The target here is a PIN domain-containing protein from Archaea; PIN domains are best known as metal-dependent nucleases that cut RNA. The binder is a nanobody, and both chains are numbered sequentially from the first residue shown.

Target sequence: MEKALYDTNVLIDAVKSGKTLNGYTTVLNIVEFPRALELGLTGITPSLEDYLLAIKISQAMVKKGTPVPAVDAIVAAVAMNRELTLITRDKHFEWIKEEFEELNLQSV

Starting nanobody: QVQLVESGGALVQPGGSLRLSCAASGFTFSEVNVRWYRQAPGKEREWVAGMTAWVGEPSYEDSVKGRFTISRDDARNTVYLQMNSLKPEDTAVYYCNVLDRKRYWGQGTQVTVSS

Structure prediction before any mutation:
Amino acid sequence: MEKALYDTNVLIDAVKSGKTLNGYTTVLNIVEFPRALELGLTGITPSLEDYLLAIKISQAMVKKGTPVPAVDAIVAAVAMNRELTLITRDKHFEWIKEEFEELNLQSV
Amino acid sequence: QVQLVESGGALVQPGGSLRLSCAASGFTFSEVNVRWYRQAPGKEREWVAGMTAWVGEPSYEDSVKGRFTISRDDARNTVYLQMNSLKPEDTAVYYCNVLDRKRYWGQGTQVTVSS
Repeated sequence: MEKALYDTNVLIDAVKSGKTLNGYTTVLNIVEFPRALELGLTGITPSLEDYLLAIKISQAMVKKGTPVPAVDAIVAAVAMNRELTLITRDKHFEWIKEEFEELNLQSV
Repeated sequence: QVQLVESGGALVQPGGSLRLSCAASGFTFSEVNVRWYRQAPGKEREWVAGMTAWVGEPSYEDSVKGRFTISRDDARNTVYLQMNSLKPEDTAVYYCNVLDRKRYWGQGTQVTVSS
């Protein structure tokens, strides 16, 4: 299984273009875009550790003056806790990475 | 600035007990998820136990359940791993690990279970 975690905007692009993806997404991303089920990815349910790290991310981003949506904080935490590379077009994750170096990020 | 220091590793006979400690500076253990890992010679590092931030919910790898107990002393900013009923298979270097702004590891403490 590839060590990639796909954010919603990448899932949408893949469905629209008929591309195949290999790896992971989160259940939250599937809730945002249910057609992602067509892609056959492994859907990660966030754990308590993910939510607690996400709270820390959210606190840091508010303090920096660049708050991010709750789903973005949780998805970043999922990626960090499992050492997955987050694949996304969303610039919020670039702001998170400035504060949380462990986030492996691939912007597309 | 962030440091983790493990201690308490020793040579013990099978069936013995040890308590490992992980002391921290530069952060507060109650605010981070903490994990214990171990690495036996010639093997990959493996997860052993964890404790969540705040609520302190413990979790354990199956082979140590009932024998190992993770705990946290907030006053001393220290996490412990109480290891009972030790077996030769528990022989390893034990590391504590924290993921905050980045992933931090201690230097490890050697546990050897041998008759």

The nanobody sits on a patch built from two stretches of target helix, Leu48 to Lys56 and Met80 to Arg82, with Glu83 beside them and the segment Glu99 to Glu102 along one edge. The surface is greasy in the middle and strongly acidic around it. In CDR1, binder Asn33 hydrogen-bonds through its side chain to the backbone of target Glu49, and binder Arg35 forms a salt bridge with the same glutamate. CDR2 lays Thr52, Ala53 and Glu57 against target Leu48 and Leu52. CDR3 does the most: Leu99 fills the space between Leu53, Met80, Asn81 and Glu102; Asp100 pairs with Lys56; Arg101 pairs with Glu99; and Arg103 pairs with Glu102. Every structure and every outcome described here comes from computer modelling, not from an experiment, so whether any of these nanobodies truly binds is unknown.

The first candidate carries three mutations: valine 32 to tyrosine and arginine 35 to histidine, both in CDR1, and aspartate 100 to valine in CDR3. It comes out ahead in the prediction and becomes the template. Val32 only grazes target Lys56, whereas Tyr32 rests firmly against it, plausibly because the aromatic ring offers more surface. His35 replaces the salt bridge to Glu49 with a hydrogen bond. Val100 gives up the salt bridge to Lys56, but binder Glu31 now makes one with that lysine. The three mutations arrive together, so none can be credited alone.

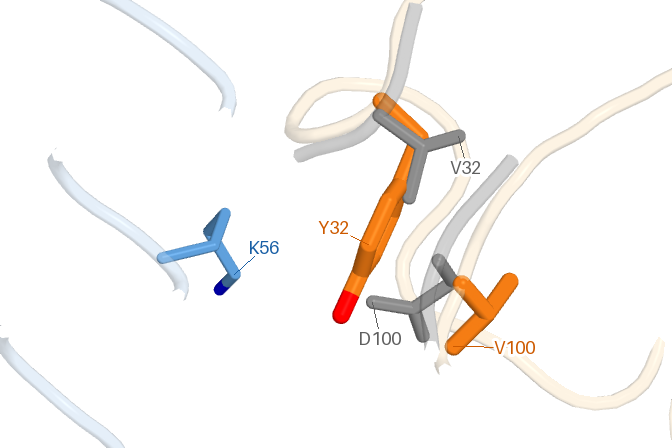
Valine 32 to tyrosine and aspartate 100 to valine near target Lys56, with old side chains in gray, new ones in orange and the target in blue. These views use one predicted model apiece and draw its polar contacts as dashes; the description keeps to bonds found in a majority of the models.

The next candidate combines asparagine 33 to leucine in CDR1, alanine 53 to leucine in CDR2 and arginine 101 to lysine in CDR3. A large predicted loss follows, and the template stays. The model no longer places this nanobody dependably, so its new contacts cannot be read. What is at stake is clearer: Asn33 holds the backbone of Glu49, and Arg101 pairs with Glu99 while packing on Phe100. Leucine cannot make the side-chain hydrogen bond of Asn33, which may contribute, though the three effects cannot be separated.

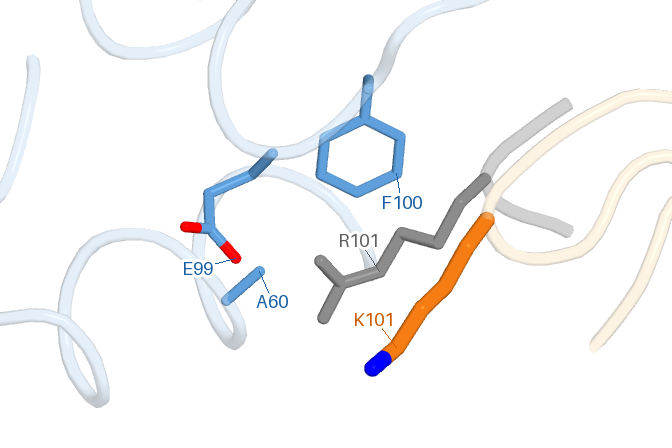
Arginine 101 to lysine, laid onto the template's pose, beside target Ala60, Glu99 and Phe100.

Lysine 102 to tyrosine, in CDR3, comes next as a single mutation. The candidate ranks far worse, and the template is unchanged. Lys102 packs along target Glu101; with tyrosine the modelled placement becomes unreliable. Exchanging a positive charge for a neutral ring beside an acidic residue is a likely part of the problem.

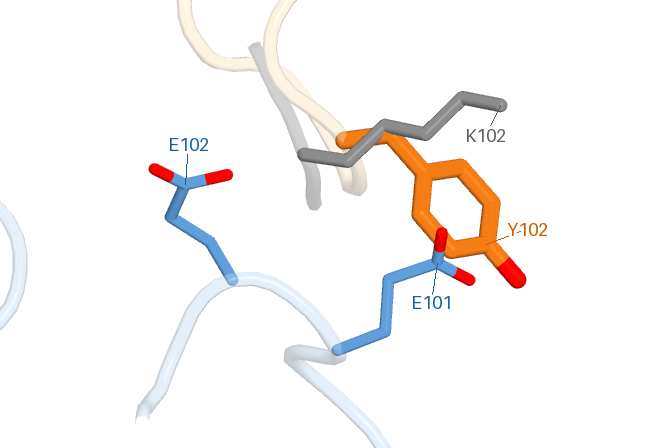
Lysine 102 to tyrosine, laid onto the template's pose, near target Glu101 and Glu102.

In the following candidate, arginine 101 changes to asparagine, again in CDR3. This mutation is predicted to be beneficial, and it joins the template. The result is instructive because contacts disappear: the salt bridge to Glu99, the side chain's hydrogen bond to that residue's backbone and the packing on Phe100 all go. The backbone hydrogen bonds from position 101 to Glu101 and Glu102 remain. Perhaps a compact, polar side chain suits this spot better than a long charged one, but the contacts alone would not have foretold the gain.

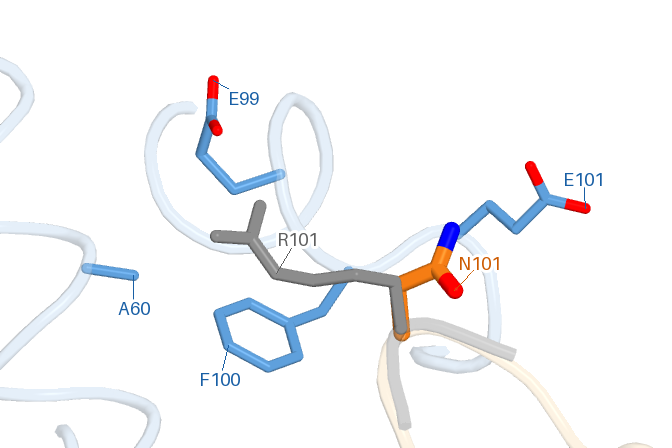
Arginine 101 to asparagine, with target Ala60, Glu99, Phe100 and Glu101.

Arginine 103 to lysine, toward the end of CDR3, keeps the positive charge. The candidate comes out behind in the prediction, so the template stands. Arg103 reaches the backbones of Met80 and Asn81 and forms salt bridges with Glu83 and Glu102. Lys103 still packs on both glutamates and pairs with Glu83, but it loses the salt bridge to Glu102 and both side-chain hydrogen bonds. The likely reason is that lysine's single amine can serve fewer partners at once than arginine's broad charged group.

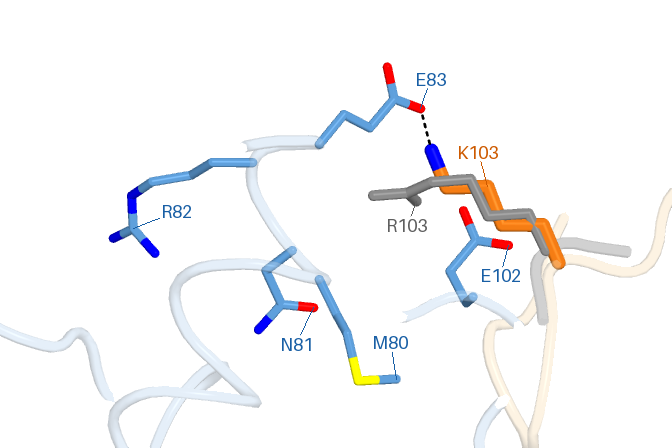
Arginine 103 to lysine, surrounded by target Met80, Asn81, Arg82, Glu83 and Glu102.

The same position then takes histidine: arginine 103 to histidine. It is predicted to be highly damaging and is not carried forward. The modelled pose can no longer be trusted, so only the loss of arginine's network can be discussed. Histidine is shorter and mostly uncharged at neutral pH, which makes it a poor stand-in between two glutamates.

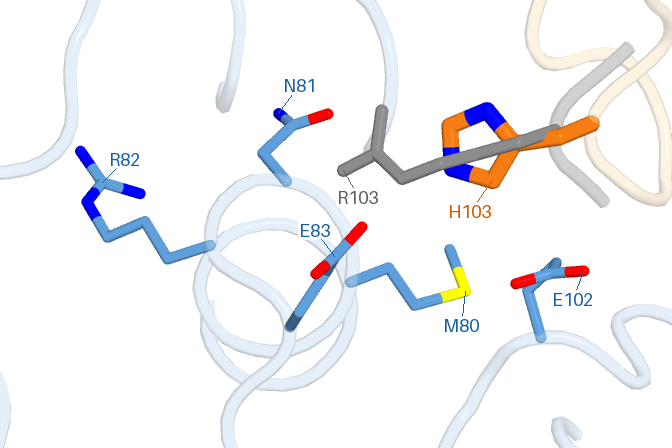
Arginine 103 to histidine, with target Met80, Asn81, Arg82, Glu83 and Glu102.

Back in CDR1, the next candidate changes asparagine 33 to arginine. It ranks far worse, leaving the template as it was. Asn33 packs on Glu49 and hydrogen-bonds to its backbone; with arginine, no dependable arrangement emerges. A charge attractive to Glu49 does not rescue the mutation, and the much greater size of arginine is the simplest suspect.

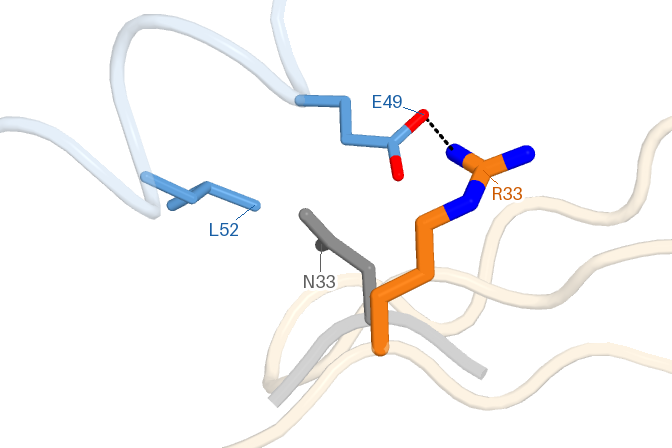
Asparagine 33 to arginine, near target Glu49 and Leu52.

Lysine 102 to histidine returns to CDR3. The prediction puts this candidate behind the template, which is kept. In the current template Lys102 both packs on Glu101 and forms a salt bridge with it. His102 keeps the packing but not the salt bridge, and Leu99 picks up contact with Asn81 without making up the difference. Weaker charge is the probable cause.

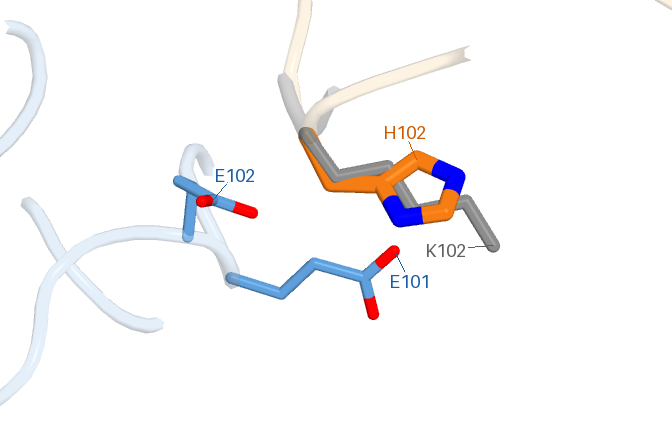
Lysine 102 to histidine, with target Glu101 and Glu102.

Lysine 102 to tyrosine is now tried again, this time with Asn101 beside it. The mutation is again predicted to be deleterious, and it is left out. Here the pose can be read: Tyr102 merely skims Glu101 and Glu102, and the salt bridge is gone. As with histidine, the missing positive charge offers a consistent explanation.

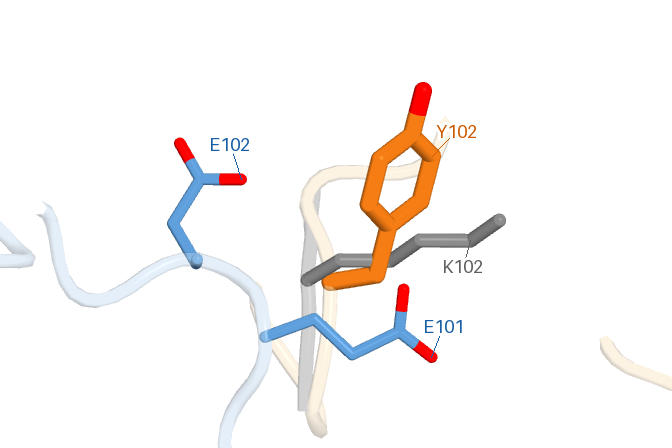
Lysine 102 to tyrosine in the asparagine 101 background, with target Glu101 and Glu102.

The next candidate carries arginine 103 to isoleucine. A large predicted loss results, and the template holds. Isoleucine can neither pair with Glu83 and Glu102 nor hydrogen-bond through its side chain to Met80 and Asn81, and the model finds no trustworthy placement. A greasy side chain is simply ill matched to acidic surroundings.

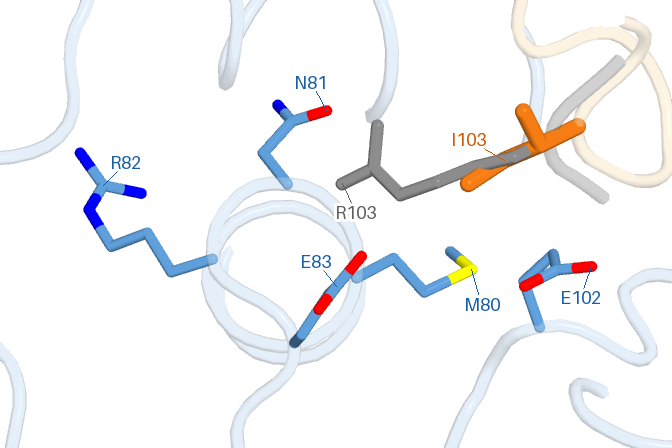
Arginine 103 to isoleucine, with target Met80, Asn81, Arg82, Glu83 and Glu102.

Three mutations come together in the following candidate: tyrosine 32 to arginine in CDR1, with leucine 99 to methionine and valine 100 to tryptophan in CDR3. It ranks far worse and is set aside. Tyr32 covers Lys56, Leu99 packs on Leu53, Met80 and Glu102, and Val100 only brushes Phe100; none of the replacements can be placed with confidence. Arginine facing Lys56 would set like charges against each other, a plausible contributor, but the blame cannot be divided.

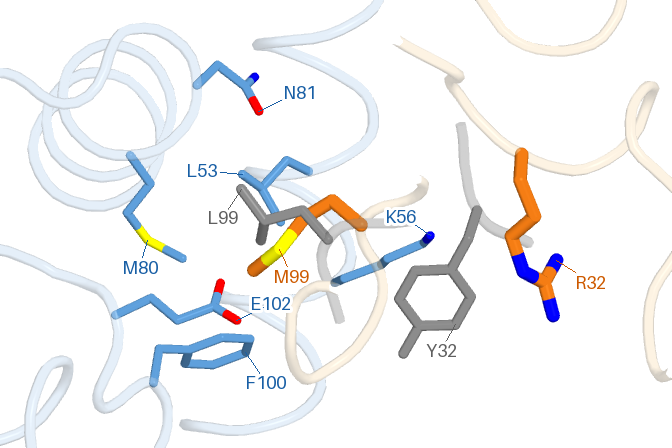
Tyrosine 32 to arginine and leucine 99 to methionine, among target Leu53, Lys56, Met80, Asn81, Phe100 and Glu102.

In CDR2, alanine 53 changes to methionine. This candidate falls far behind in the prediction, and the template remains. The contacts do not explain it: Ala53 hardly meets Leu52, while Met53 packs on it properly. The extra bulk may carry a cost elsewhere that a list of contacts does not reveal.

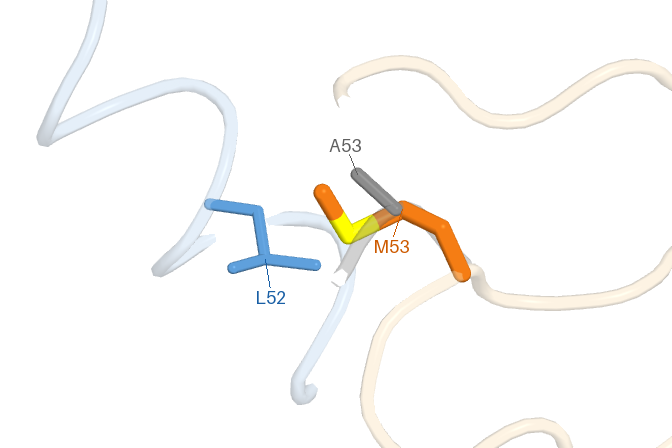
Alanine 53 to methionine, beside target Leu52.

Phenylalanine 29 to leucine alters a CDR1 residue with no steady contact to the target. The candidate ranks better, and the mutation enters the template. Leu29 does not touch the target either. Nearby, Ala53 now packs on Leu52 while Trp54 lets go of it, an exchange too even to account for the gain. Any benefit is presumably indirect, and its origin stays open.

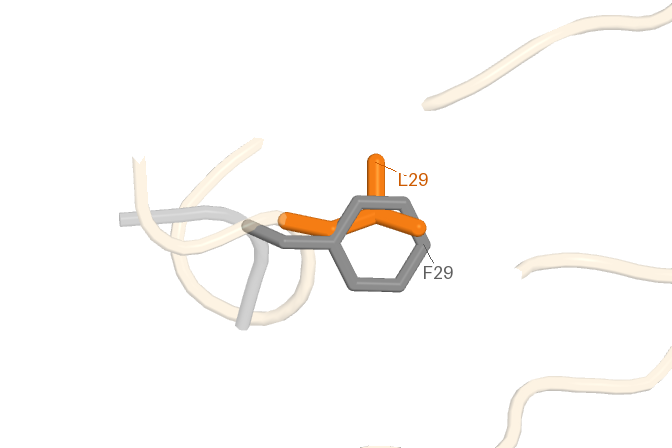
Phenylalanine 29 to leucine, at a position with no target residue close enough to be drawn.

Next, valine 100 in CDR3 becomes histidine. The candidate is predicted to be worse than the template and is dropped. Val100 brushes Leu53 and Phe100; His100 brushes Met80 and Phe100, and Leu99 gains contact with Asn81. Such small shifts give no clear reason, though a more polar side chain may be less at ease near these greasy residues.

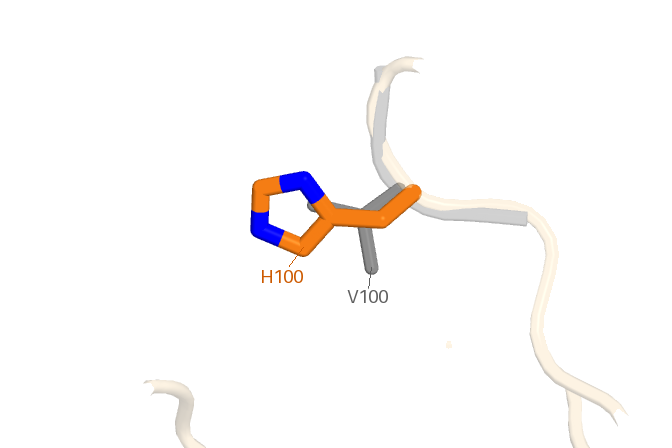
Valine 100 to histidine, with no target residue close enough to be drawn.

Tyrosine 32 to glutamine follows in CDR1. It brings a predicted loss, so tyrosine is retained. Gln32 trades packing on Lys56 for a hydrogen bond to it. The backbones of Leu99 and Val100 also gain hydrogen bonds to that lysine, and Thr52 gains packing on Leu52, but the salt bridge from Glu31 to Lys56 disappears. Losing the aromatic surface over Lys56 may outweigh the additions.

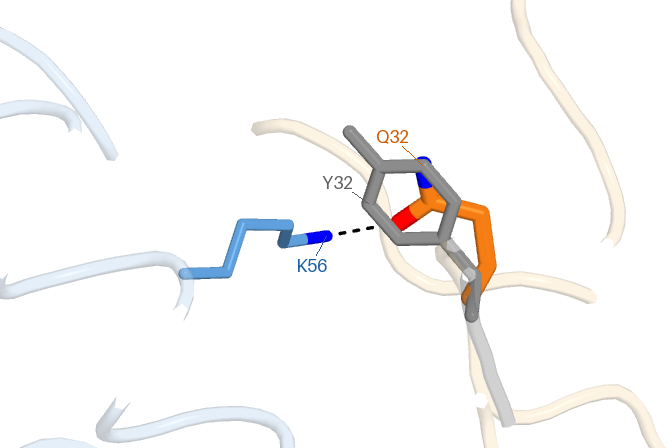
Tyrosine 32 to glutamine, facing target Lys56.

The next candidate replaces leucine 99 with serine, in CDR3. It is predicted to be severely damaging, and the template is untouched. Leu99 packs on Leu53, Met80 and Glu102, and without it the modelled complex loses its reliable pose. Serine is too small and too polar to fill a greasy space of this kind.

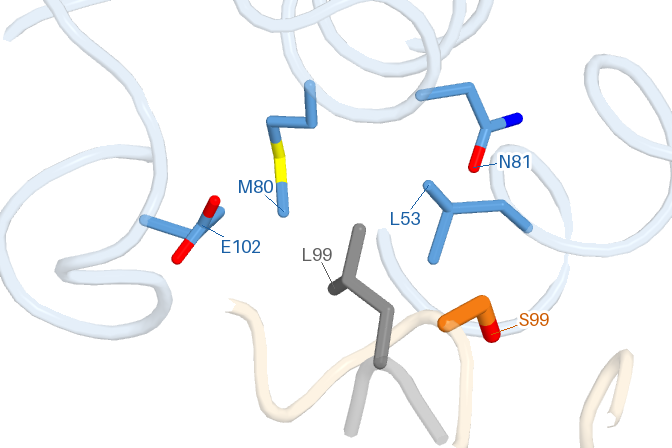
Leucine 99 to serine, laid onto the template's pose, with target Leu53, Met80, Asn81 and Glu102.

Finally, asparagine 101 changes to isoleucine. The candidate ranks far worse and is not adopted. Asn101 packs on Phe100, and its backbone bonds with those of Glu101 and Glu102; with isoleucine the pose is no longer dependable. Given that asparagine does well here, polarity appears to matter at this position.

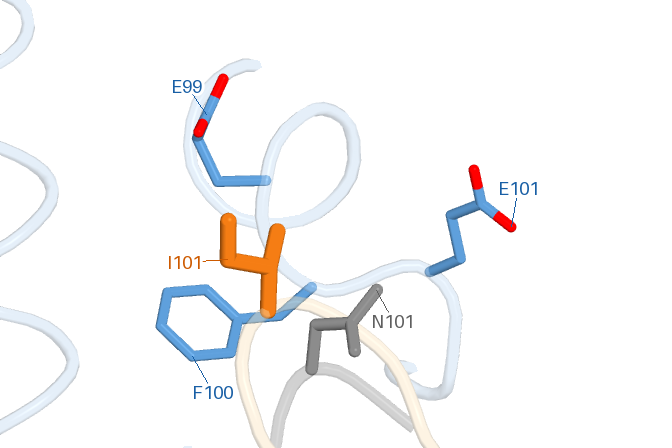
Asparagine 101 to isoleucine, with target Glu99, Phe100 and Glu101.

The best design is therefore the template carrying tyrosine 32, histidine 35, valine 100, asparagine 101 and leucine 29, and it is predicted to rank far better than the starting nanobody.

Final nanobody: QVQLVESGGALVQPGGSLRLSCAASGFTLSEYNVHWYRQAPGKEREWVAGMTAWVGEPSYEDSVKGRFTISRDDARNTVYLQMNSLKPEDTAVYYCNVLVNKRYWGQGTQVTVSS

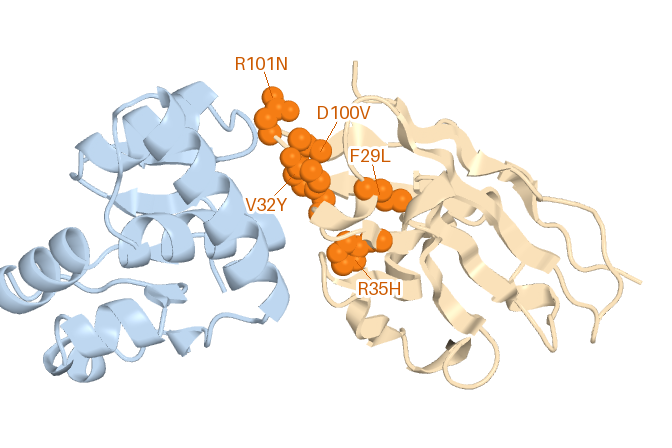
The whole final complex, with the target in pale blue, the nanobody in pale orange and the side chains that differ from the start as orange spheres.

Taken together, the predictions favor a binder that puts a greasy anchor in the middle of this patch and positive charge at its acidic edge. Position 103 needs arginine: lysine keeps the charge yet falls short, and histidine and isoleucine fare much worse. Position 102 favors lysine, paired with Glu101, over tyrosine or histidine. Position 99 wants a leucine-like side chain between Leu53 and Met80; serine fails, while methionine was only seen in company. At position 33, asparagine's small polar side chain holds the backbone of Glu49, and arginine should be avoided, as probably should leucine, tested only in combination. Position 32 favors tyrosine over Lys56 to glutamine, with arginine a doubtful choice for that same spot. Position 101 prefers asparagine to arginine, which warns that an extra salt bridge is not always a gain, and isoleucine is to be avoided there. Position 53 is best kept as alanine, since methionine is costly despite better packing. Valine at 100 is favored over histidine, and leucine at 29 helps without touching the target. Histidine at 35 belongs to a successful combination, but its own share remains unknown.